# Side-chain substitutions in a minibinder against a nucleotidyltransferase domain protein

The target is a polymerase beta nucleotidyltransferase domain-containing protein from unclassified Candidatus Micrarchaeota.

Target sequence: MKEELKKITEKLRAIKSAKIGILFGSQAKGCQKKESDIDICVITEGNGDKPLEFSSPKYDISLFHKLPLTFRYRALREGRVLFSKDGPLLAKVKFWTVKQYLDEKYFRDRFVEKVLA

Starting minibinder: MKRKKLTADELVELMIKYLDFNRKFLDKKANGEITEEDEEELDEMEDDFEEAMDEYYENNPDDDAMDEFFEILFDIVDDN

Modelled complex:
């Protein structure tokens, strides 16, 4: 298990466009059944829409920018950084993801208040 | 011309300032009170903040102080 994760991390790190890799979902929190969990997400610079030229039979690997906002937030909040090639990029992604999450929460909470008032 | 190097605390203060301004911007937007000047000011603050982050990490490439702040920020967000 851990040795296989190290091998996958090394392979992902070798991909030039893969700047940060994050383990999250069931693999980051231990063994829980997850039908829709994503095991690894990858942050790329330039927002290329090309799929990563890498797959694994054991791990679901997805592009971070293609995830729904709630998954992006939780990956940053609860995930384990497997590698980072670009500290400034990771910090920017964290901040802007938190900001977007707060904006959506603000409007969601305001809508609930108006419906219940 | 010369800029003093930013500390982690100074970058955090800029983050908080931006988030506070953004919250006030959202209040105005929800009330239909946003002007072009408000949008330009928000854009400028976003640009200034991104530049500050770039400068900070250029001078502190292995810093972990901001990691601790993001953990606190996530906790605050989750509690609300």
């Amino acid at each position: 298990m851990k040795e296989e994760l190290k091998k996958i991390t090394e392979k992902l790190r070798a991909i030039k466009s893969a700047k940060i890799g994050i383990l999250f979902g069931s693999q980051a929190k231990g063994c829980q059944k997850k039908e829709s969990d994503i095991d690894i997400c990858v942050i790329t610079e330039g927002n290329g829409d090309k799929p990563l030229e890498f797959s694994s039979p054991k791990y679901d690997i997805s592009l971070f920018h293609k995830l729904p906002l709630t998954f992006r937030y939780r990956a940053l909040r609860e995930g384990r950084v497997l590698f980072s090639k670009d500290g400034p990029l990771l910090a920017k992604v964290k901040f802007w993801t938190v900001k977007q999450y707060l904006d959506e929460k603000y409007f969601r909470d305001r809508f609930v208040e108006k419906v219940l008032a | 011309m010369k800029r003093k190097k930013l500390t982690a605390d100074e970058l955090v203060e800029l983050m908080i300032k931006y988030l506070d301004f953004n919250r006030k911007f959202l209040d105005k937007k929800a009330n239909g009170e946003i002007t072009e000047e408000d949008e330009e000011e928000l854009d400028e603050m976003e640009d200034d903040f991104e530049e500050a982050m770039d400068e900070y990490y250029e001078n502190n490439p292995d810093d972990d102080a901001m990691d601790e702040f993001f953990e606190i920020l996530f906790d605050i967000v989750d509690d609300n």

Every structure and outcome here comes from computation, not from measurement.

## Around the target's F95 and R77

Trial 1 makes L19I/L26F/F74M in the starting binder. On helix 1, L19 rests against the target's F95 and K99, and L26 against its D103, Y106 and F107. On helix 3, F74 contacts target Y73, L76, R77 and V98.

The variant comes out far behind in the prediction. I19 loses K99, F26 keeps only D103, and M74 loses L76. All remain hydrophobic, so the trouble probably lies in their shapes, though their effects cannot be separated.

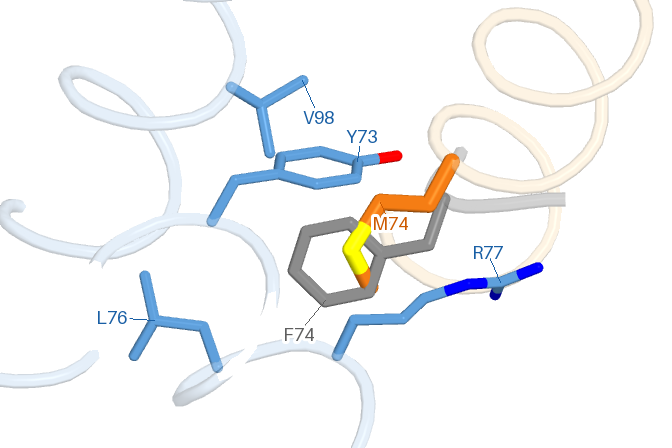
F74M beside target Y73, L76, R77 and V98, with the old side chain gray, the new one orange and target residues blue. Each close-up shows one of several predicted models, with close polar atoms joined by dashes; some don't hold up in repeat predictions, and the text doesn't count them.

Trial 2 tries L73P/D75E on helix 3, where L73 touches target V98 and D75 forms a salt bridge with target R77. By the model, this design is less likely to bind than the start, which remains the current lead. The binder shifts: P73 only grazes R77, E75 has no lasting partner, and binder F74 loses its backbone hydrogen bond to target Y73. Proline lacks the amide hydrogen that a helix relies on, so local distortion is a plausible cause, alongside the lost salt bridge.

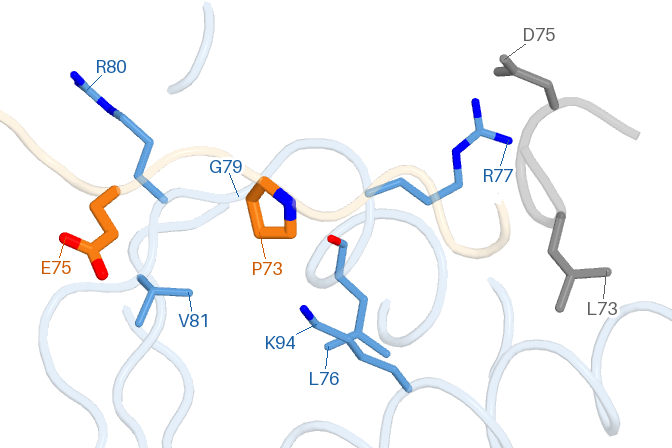
L73P/D75E near target L76, R77 and K94, with the old binder superimposed on the new pose.

Trial 3 combines R23A/M53V/F70W. R23 lies against the target's Y106, M53 on helix 2 against its K92, and F70 against its A91, K94 and F95. The prediction is about level, and the substitutions are not kept. A23 lets go of Y106, V53 touches target P88 as well as K92, and W70 keeps the phenylalanine's partners. Position 70 seems to have room for a larger ring, although gains and losses could be cancelling.

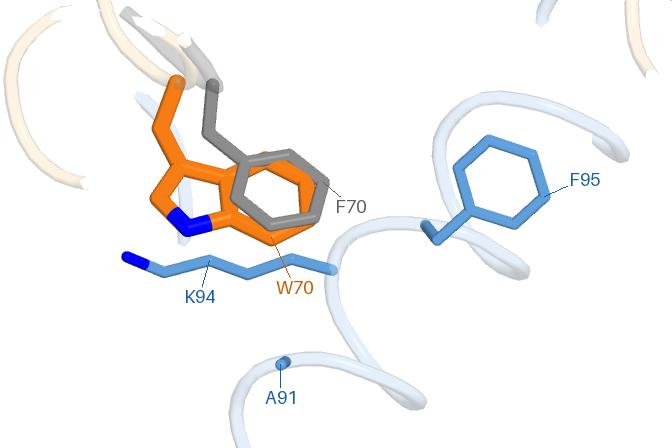
F70W with target A91, K94 and F95.

Trial 4 introduces D54T/F74L. D54 on helix 2 forms a salt bridge with target K92, while F74 sits among target Y73, L76, R77 and V98.

This pair comes out ahead in the prediction and becomes the current lead. T54 hydrogen-bonds to K92, and L74 touches only Y73 and R77. Elsewhere, binder E46 gains a salt bridge to target K99 and binder M53 reaches target F95, while binder E50 loses its hydrogen bond to target W96. Helix 2 may settle more favorably, but the contacts at the substituted positions do not explain the gain, and neither substitution can claim it alone.

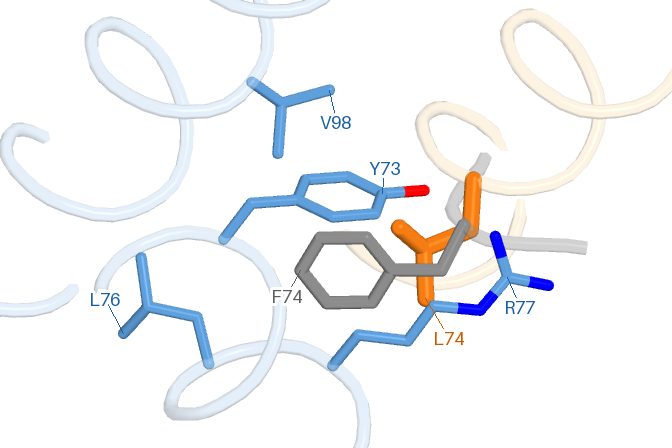
F74L with target Y73, L76, R77 and V98.

## Helix 1 and the edges of the interface

Trial 5 adds A30G/M66E to the new lead. A30 on helix 1 touches target R110, and M66 on helix 3 touches target G87 and L90. The model finds binding about as likely as before, so the lead stands. G30 brushes target R110 and K114, and E66 makes no stable contact. These peripheral contacts apparently contribute little.

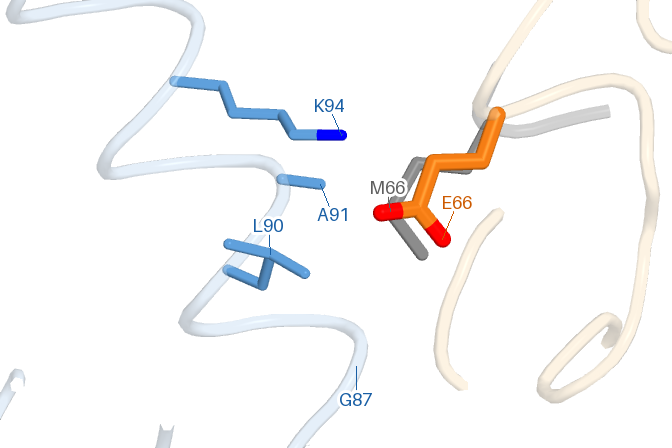
M66E near target G87, L90, A91 and K94.

In trial 6, the substitutions are D27E/D63Q. D27 hydrogen-bonds to target Y106, whereas D63 has no regular partner on the target. The design comes out neither ahead nor behind in the prediction and is set aside. The longer E27 leans on Y106 without the hydrogen bond, and Q63 stays free. That bond may be dispensable, or offset by new polar contacts from binder E50 to target K92 and W96.

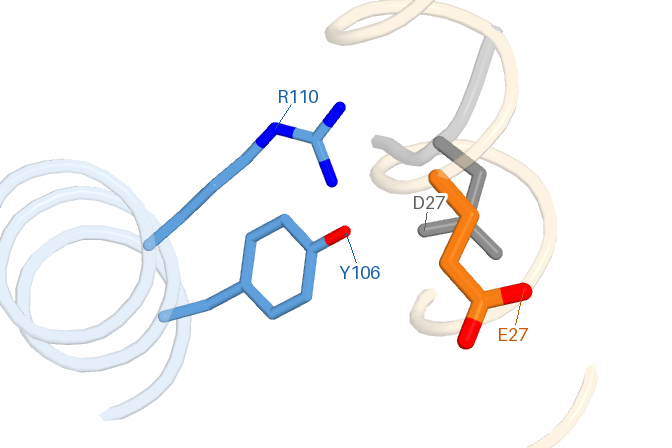
D27E beside target Y106 and R110.

Trial 7 places N22Y/D27E/A30T along helix 1. N22 hydrogen-bonds to the target's D103, D27 to its Y106, and A30 touches its R110. Binding is far less likely, by the model, which cannot place the binder reliably enough to show contacts. N22Y is the main suspect, since D27E and a different substitution at position 30 have been tolerated. A bulky ring may not fit where the small amide meets D103, though A30T could contribute.

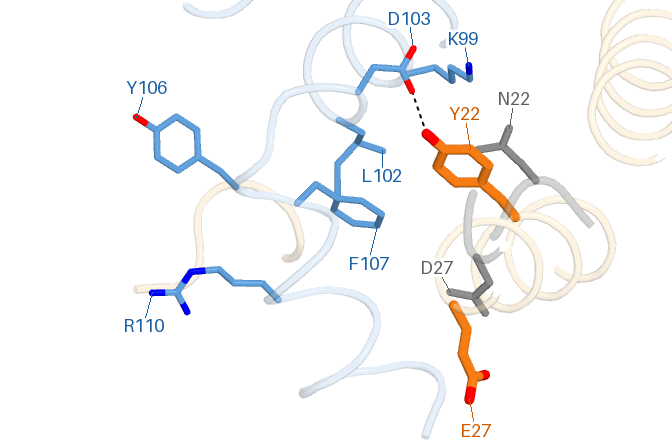
N22Y/D27E with target K99, D103, Y106 and R110.

Trial 8 makes the conservative pair L19I/R23K. In the current lead, L19 contacts target F95 and R23 contacts target Y106. The prediction puts the variant behind. I19 scarcely reaches F95, K23 leaves Y106, and the salt bridge from binder E46 to target K99 disappears. Because losing R23 is tolerated in trial 3, suspicion falls on isoleucine, which branches next to the backbone and suits a helix less well than leucine.

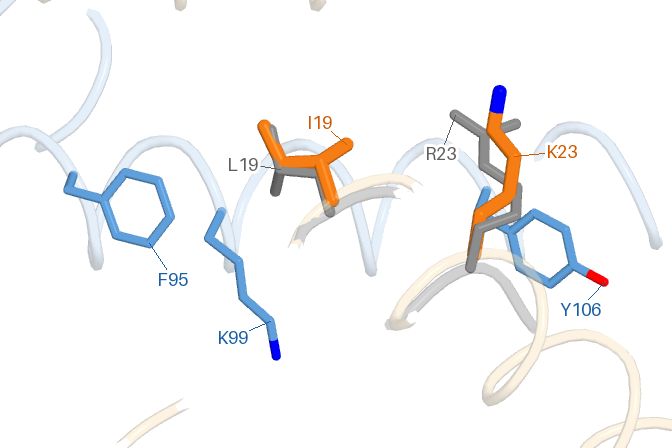
L19I/R23K with target F95, K99 and Y106.

## Helices 2 and 3 along the target's central helix

Trial 9 tests M53T/F69Y. M53 lies against target K92, F95 and W96, and F69 meets F95 from helix 3. The result falls far behind the current lead in the prediction. T53 retains only a glancing contact with K92, and Y69 has no steady partner. Both substitutions bring a hydroxyl into a hydrophobic cluster, and the loss of cover over F95 probably accounts for the drop.

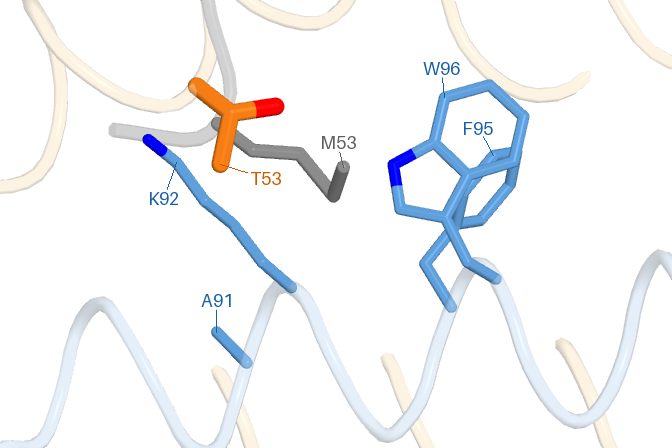
M53T with target A91, K92, F95 and W96.

Trial 10 brings A30G/F70E/V77I. A30 touches target R110, F70 now sits among target L76, R77, K94 and V98, and binder V77 contacts target Y101 and L102.

The model rates this design much less likely to bind. E70 forms salt bridges with R77 and K94 but gives up L76 and V98. I77 keeps only L102, and G30 makes a backbone hydrogen bond to target K114. Charge pairing probably fails to repay the loss of an aromatic ring and the cost of stripping water from a carboxylate, although V77I may share the blame.

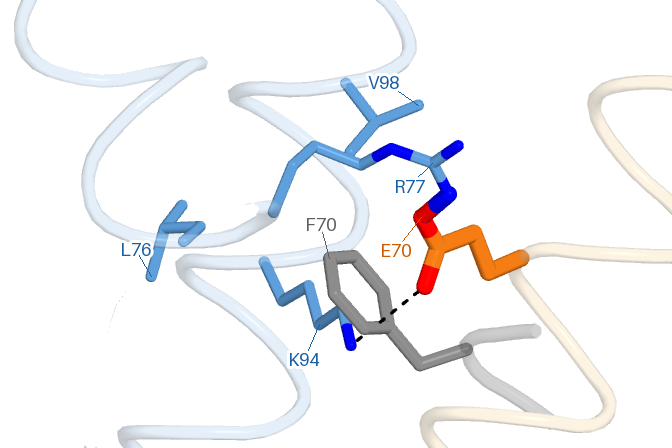
F70E among target L76, R77, K94 and V98.

Trial 11 changes helix 2 with D43K/M53L/Y57F. D43 has no stable target contact, M53 touches target K92, F95 and W96, and Y57 rests on target P88 and A91.

By the model, the variant is more likely to bind, and all three substitutions pass into the current lead. L53 contacts A91, K92 and F95, F57 keeps the tyrosine's partners, and K43 stays free. Binder E50 regains its hydrogen bond to W96, while the polar links from binder E46 and T54 to target K99 and K92 lapse. Leucine's helix preference and a less polar ring may suit this surface, but no substitution is isolated.

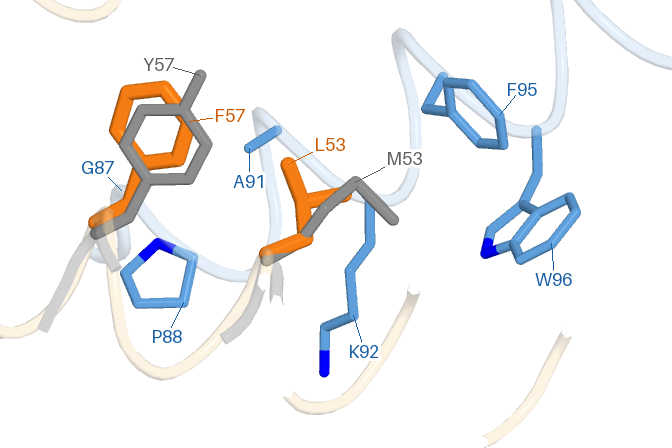
M53L/Y57F with target P88, A91, K92, F95 and W96.

## Helix 3 facing the target's Y73, R77 and V98

Trial 12 applies L74F/D78E to this lead. L74 touches target Y73 and R77, and D78 forms a salt bridge with R77. The prediction hardly moves, and the lead is retained. The restored F74 again reaches target L76 and V98, and E78 preserves the salt bridge. However, binder L19 loses target F95 and binder F57 loses target P88, so tighter packing here may be paid for elsewhere.

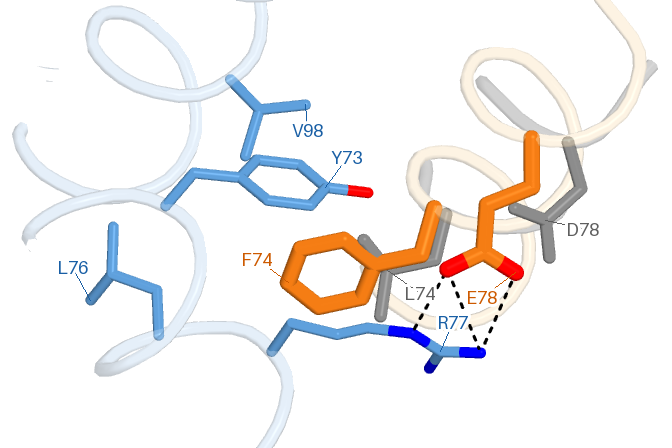
L74F/D78E with target Y73, L76, R77 and V98.

Trial 13 uses D63Q/M66Q/L74F. D63 has no steady partner, M66 lies along target G87, L90, A91 and K94, and L74 meets target Y73 and R77. This design is about as likely to bind as the lead, by the model, and is not adopted. Q66 still touches L90 and A91 while hydrogen-bonding to K94 and the backbone of G87. Q63 skims the surface, and F74 adds target V98. Position 66 again appears to accept a polar side chain.

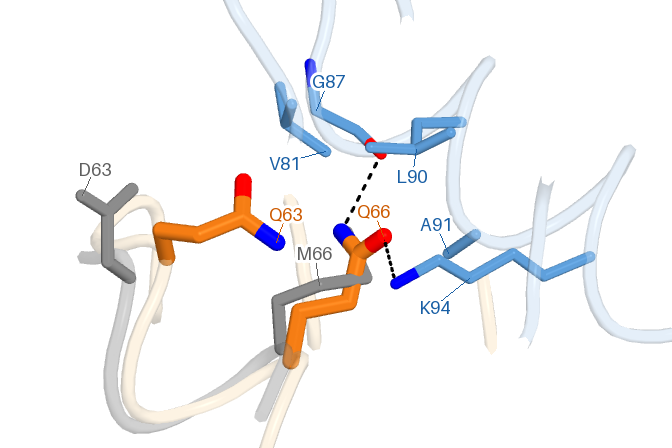
D63Q/M66Q near target V81, G87, L90, A91 and K94.

Trial 14 makes L73F/L74F/D78E. Binder L73 sits against target F95 and V98, L74 against target Y73 and R77, and D78 pairs with R77.

The combination comes out behind in the prediction. F73 keeps the leucine's partners, F74 adds target L76 and V98, and E78 adds a hydrogen bond to target Y73. Yet binder M15 and L19 lose F95, and binder Y18 loses target W96. Only L73F distinguishes this design from trial 12, so it accounts for the drop in this setting, perhaps because its ring pushes helix 1 away.

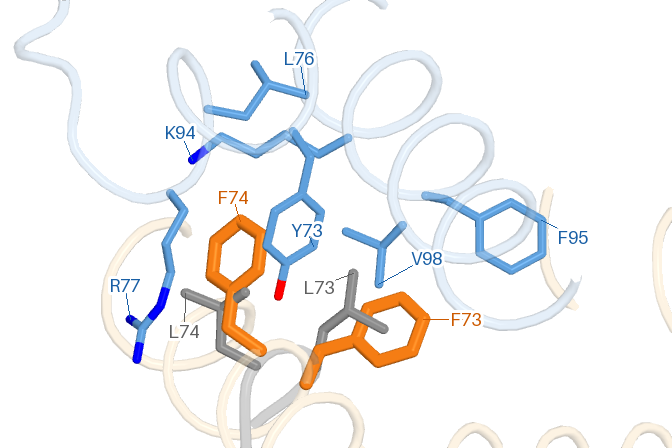
L73F/L74F with target Y73, R77, F95 and V98.

Trial 15 pairs A30V/L74F, where A30 touches target R110 and L74 touches target Y73 and R77. The prediction is essentially a tie, leaving the lead in place. V30 contacts target F107 instead, and F74 gains target V98, while binder L19 and F69 lose target F95. Leucine and phenylalanine look roughly interchangeable at position 74, a reason not to credit trial 4 to F74L alone.

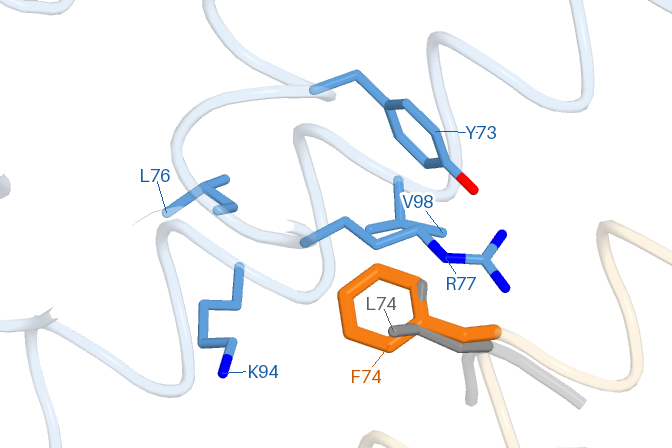
L74F with target Y73, L76, R77, K94 and V98.

## The target's F95 and W96 patch and its flanks

Trial 16 puts M15E/R23W on helix 1, where M15 contacts target F95 and R23 contacts target Y106. The design is far less likely to bind, by the model. E15 still lies against F95, and W23 makes only fleeting contact with target L102, D103 and Y106. A carboxylate is a poor partner for an aromatic face, which may explain the result, though the loosely seated tryptophan could also matter.

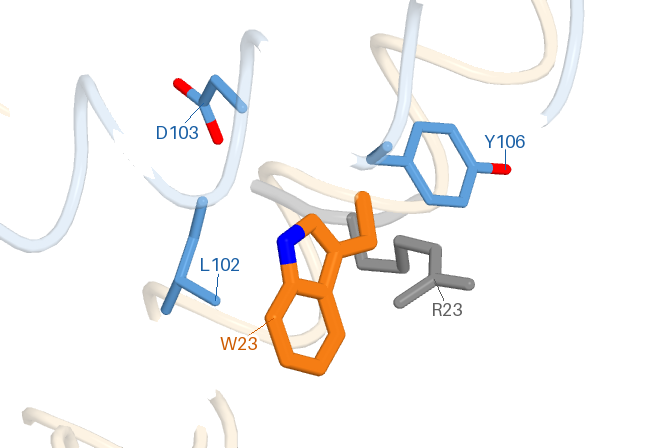
R23W near target L102, D103 and Y106.

Trial 17 tries M66N/L73V. M66 touches target G87, L90, A91 and K94, and L73 spans target F95 and V98. In the prediction, this variant lands behind the lead. N66 makes the same contacts as the tolerated glutamine of trial 13, whereas V73 keeps V98 but loses F95. The likelier cause is therefore valine's shorter reach.

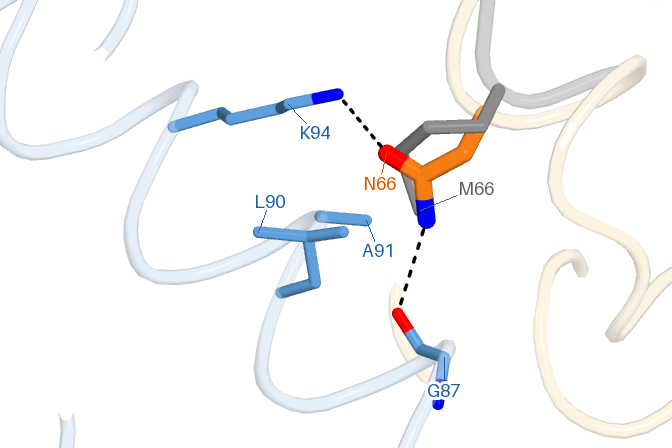
M66N with target G87, L90, A91 and K94.

Trial 18 introduces Y18F/E46R. Y18 lies against target F95, W96 and K99, and E46 against W96. The model sees little difference in the likelihood of binding, so the lead is unchanged. F18 keeps the same partners, suggesting that the ring matters more than the hydroxyl. R46 still touches W96 and brings a positive charge near K99, a repulsion that water may soften.

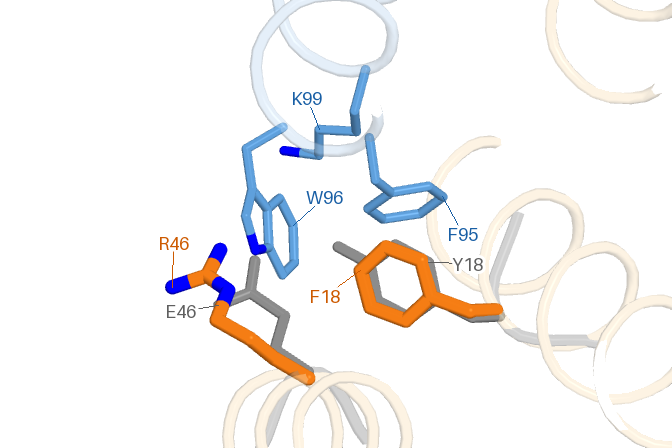
Y18F/E46R with target F95, W96 and K99.

Trial 19 combines A30V/L53E/F69Y. A30 touches the target's R110, L53 its A91, K92 and F95, and F69 its F95. The variant comes out behind in the prediction. V30 contacts target F107 and R110, E53 keeps only A91, and Y69 just grazes A91 and F95. Since A30V is tolerated in trial 15, poorer packing around F95 is the probable cause. As in trial 9, positions 53 and 69 change together, so their shares are unknown.

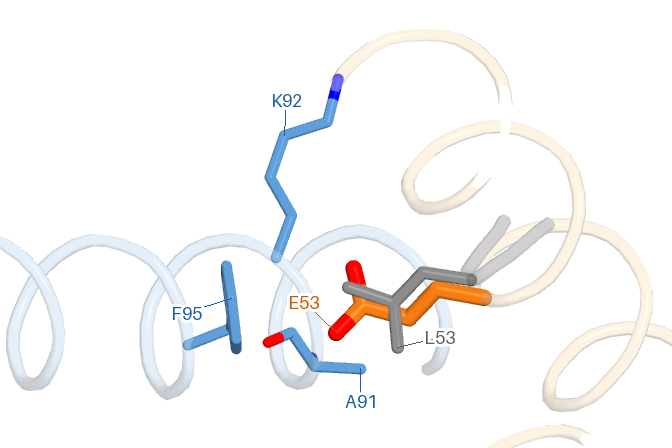
L53E with target A91, K92 and F95.

## The whole interface

The best design is the lead from trial 11, carrying D43K/M53L/D54T/Y57F/F74L. It comes out far ahead of the starting binder in the prediction, and its interface is modelled with confidence.

Final sequence: MKRKKLTADELVELMIKYLDFNRKFLDKKANGEITEEDEEELKEMEDDFEEALTEYFENNPDDDAMDEFFEILLDIVDDN

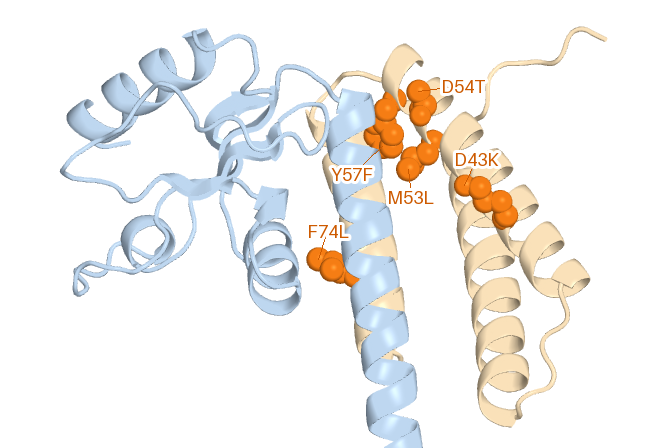
The final complex, with the target pale blue, the binder pale orange and side chains that differ from the start as orange spheres.

The predictions favor a binder that surrounds the target's F95 with hydrophobic side chains from all three helices: M15, an aromatic residue at 18, L19, F49, L53, F69 and L73. Shape appears to count as well, since designs with leucine at 19 and 73 fare better than those with the alternatives tried. Nearby, they favor an aromatic ring at binder position 70, leucine or phenylalanine at 74 against target Y73 and R77, and the helix 2 combination of L53, T54 and F57.

Polar contacts border this core. Binder N22 hydrogen-bonds to target D103 and is probably best kept small and polar, while either aspartate or glutamate at binder position 78 pairs with target R77. Binder positions 27, 30, 46, 63 and 66 accept some variation without predicted gain.

Because the substitutions come in groups, most warnings are inferences. The predictions argue against charged or hydroxyl-bearing replacements at binder positions 15, 53, 69 and 70, bulky rings at 22, 26 and 73, branching next to the backbone at 19 and 73, and proline within helix 3. They favor preserving the close hydrophobic fit around target F95 and V98 over trading it for new salt bridges.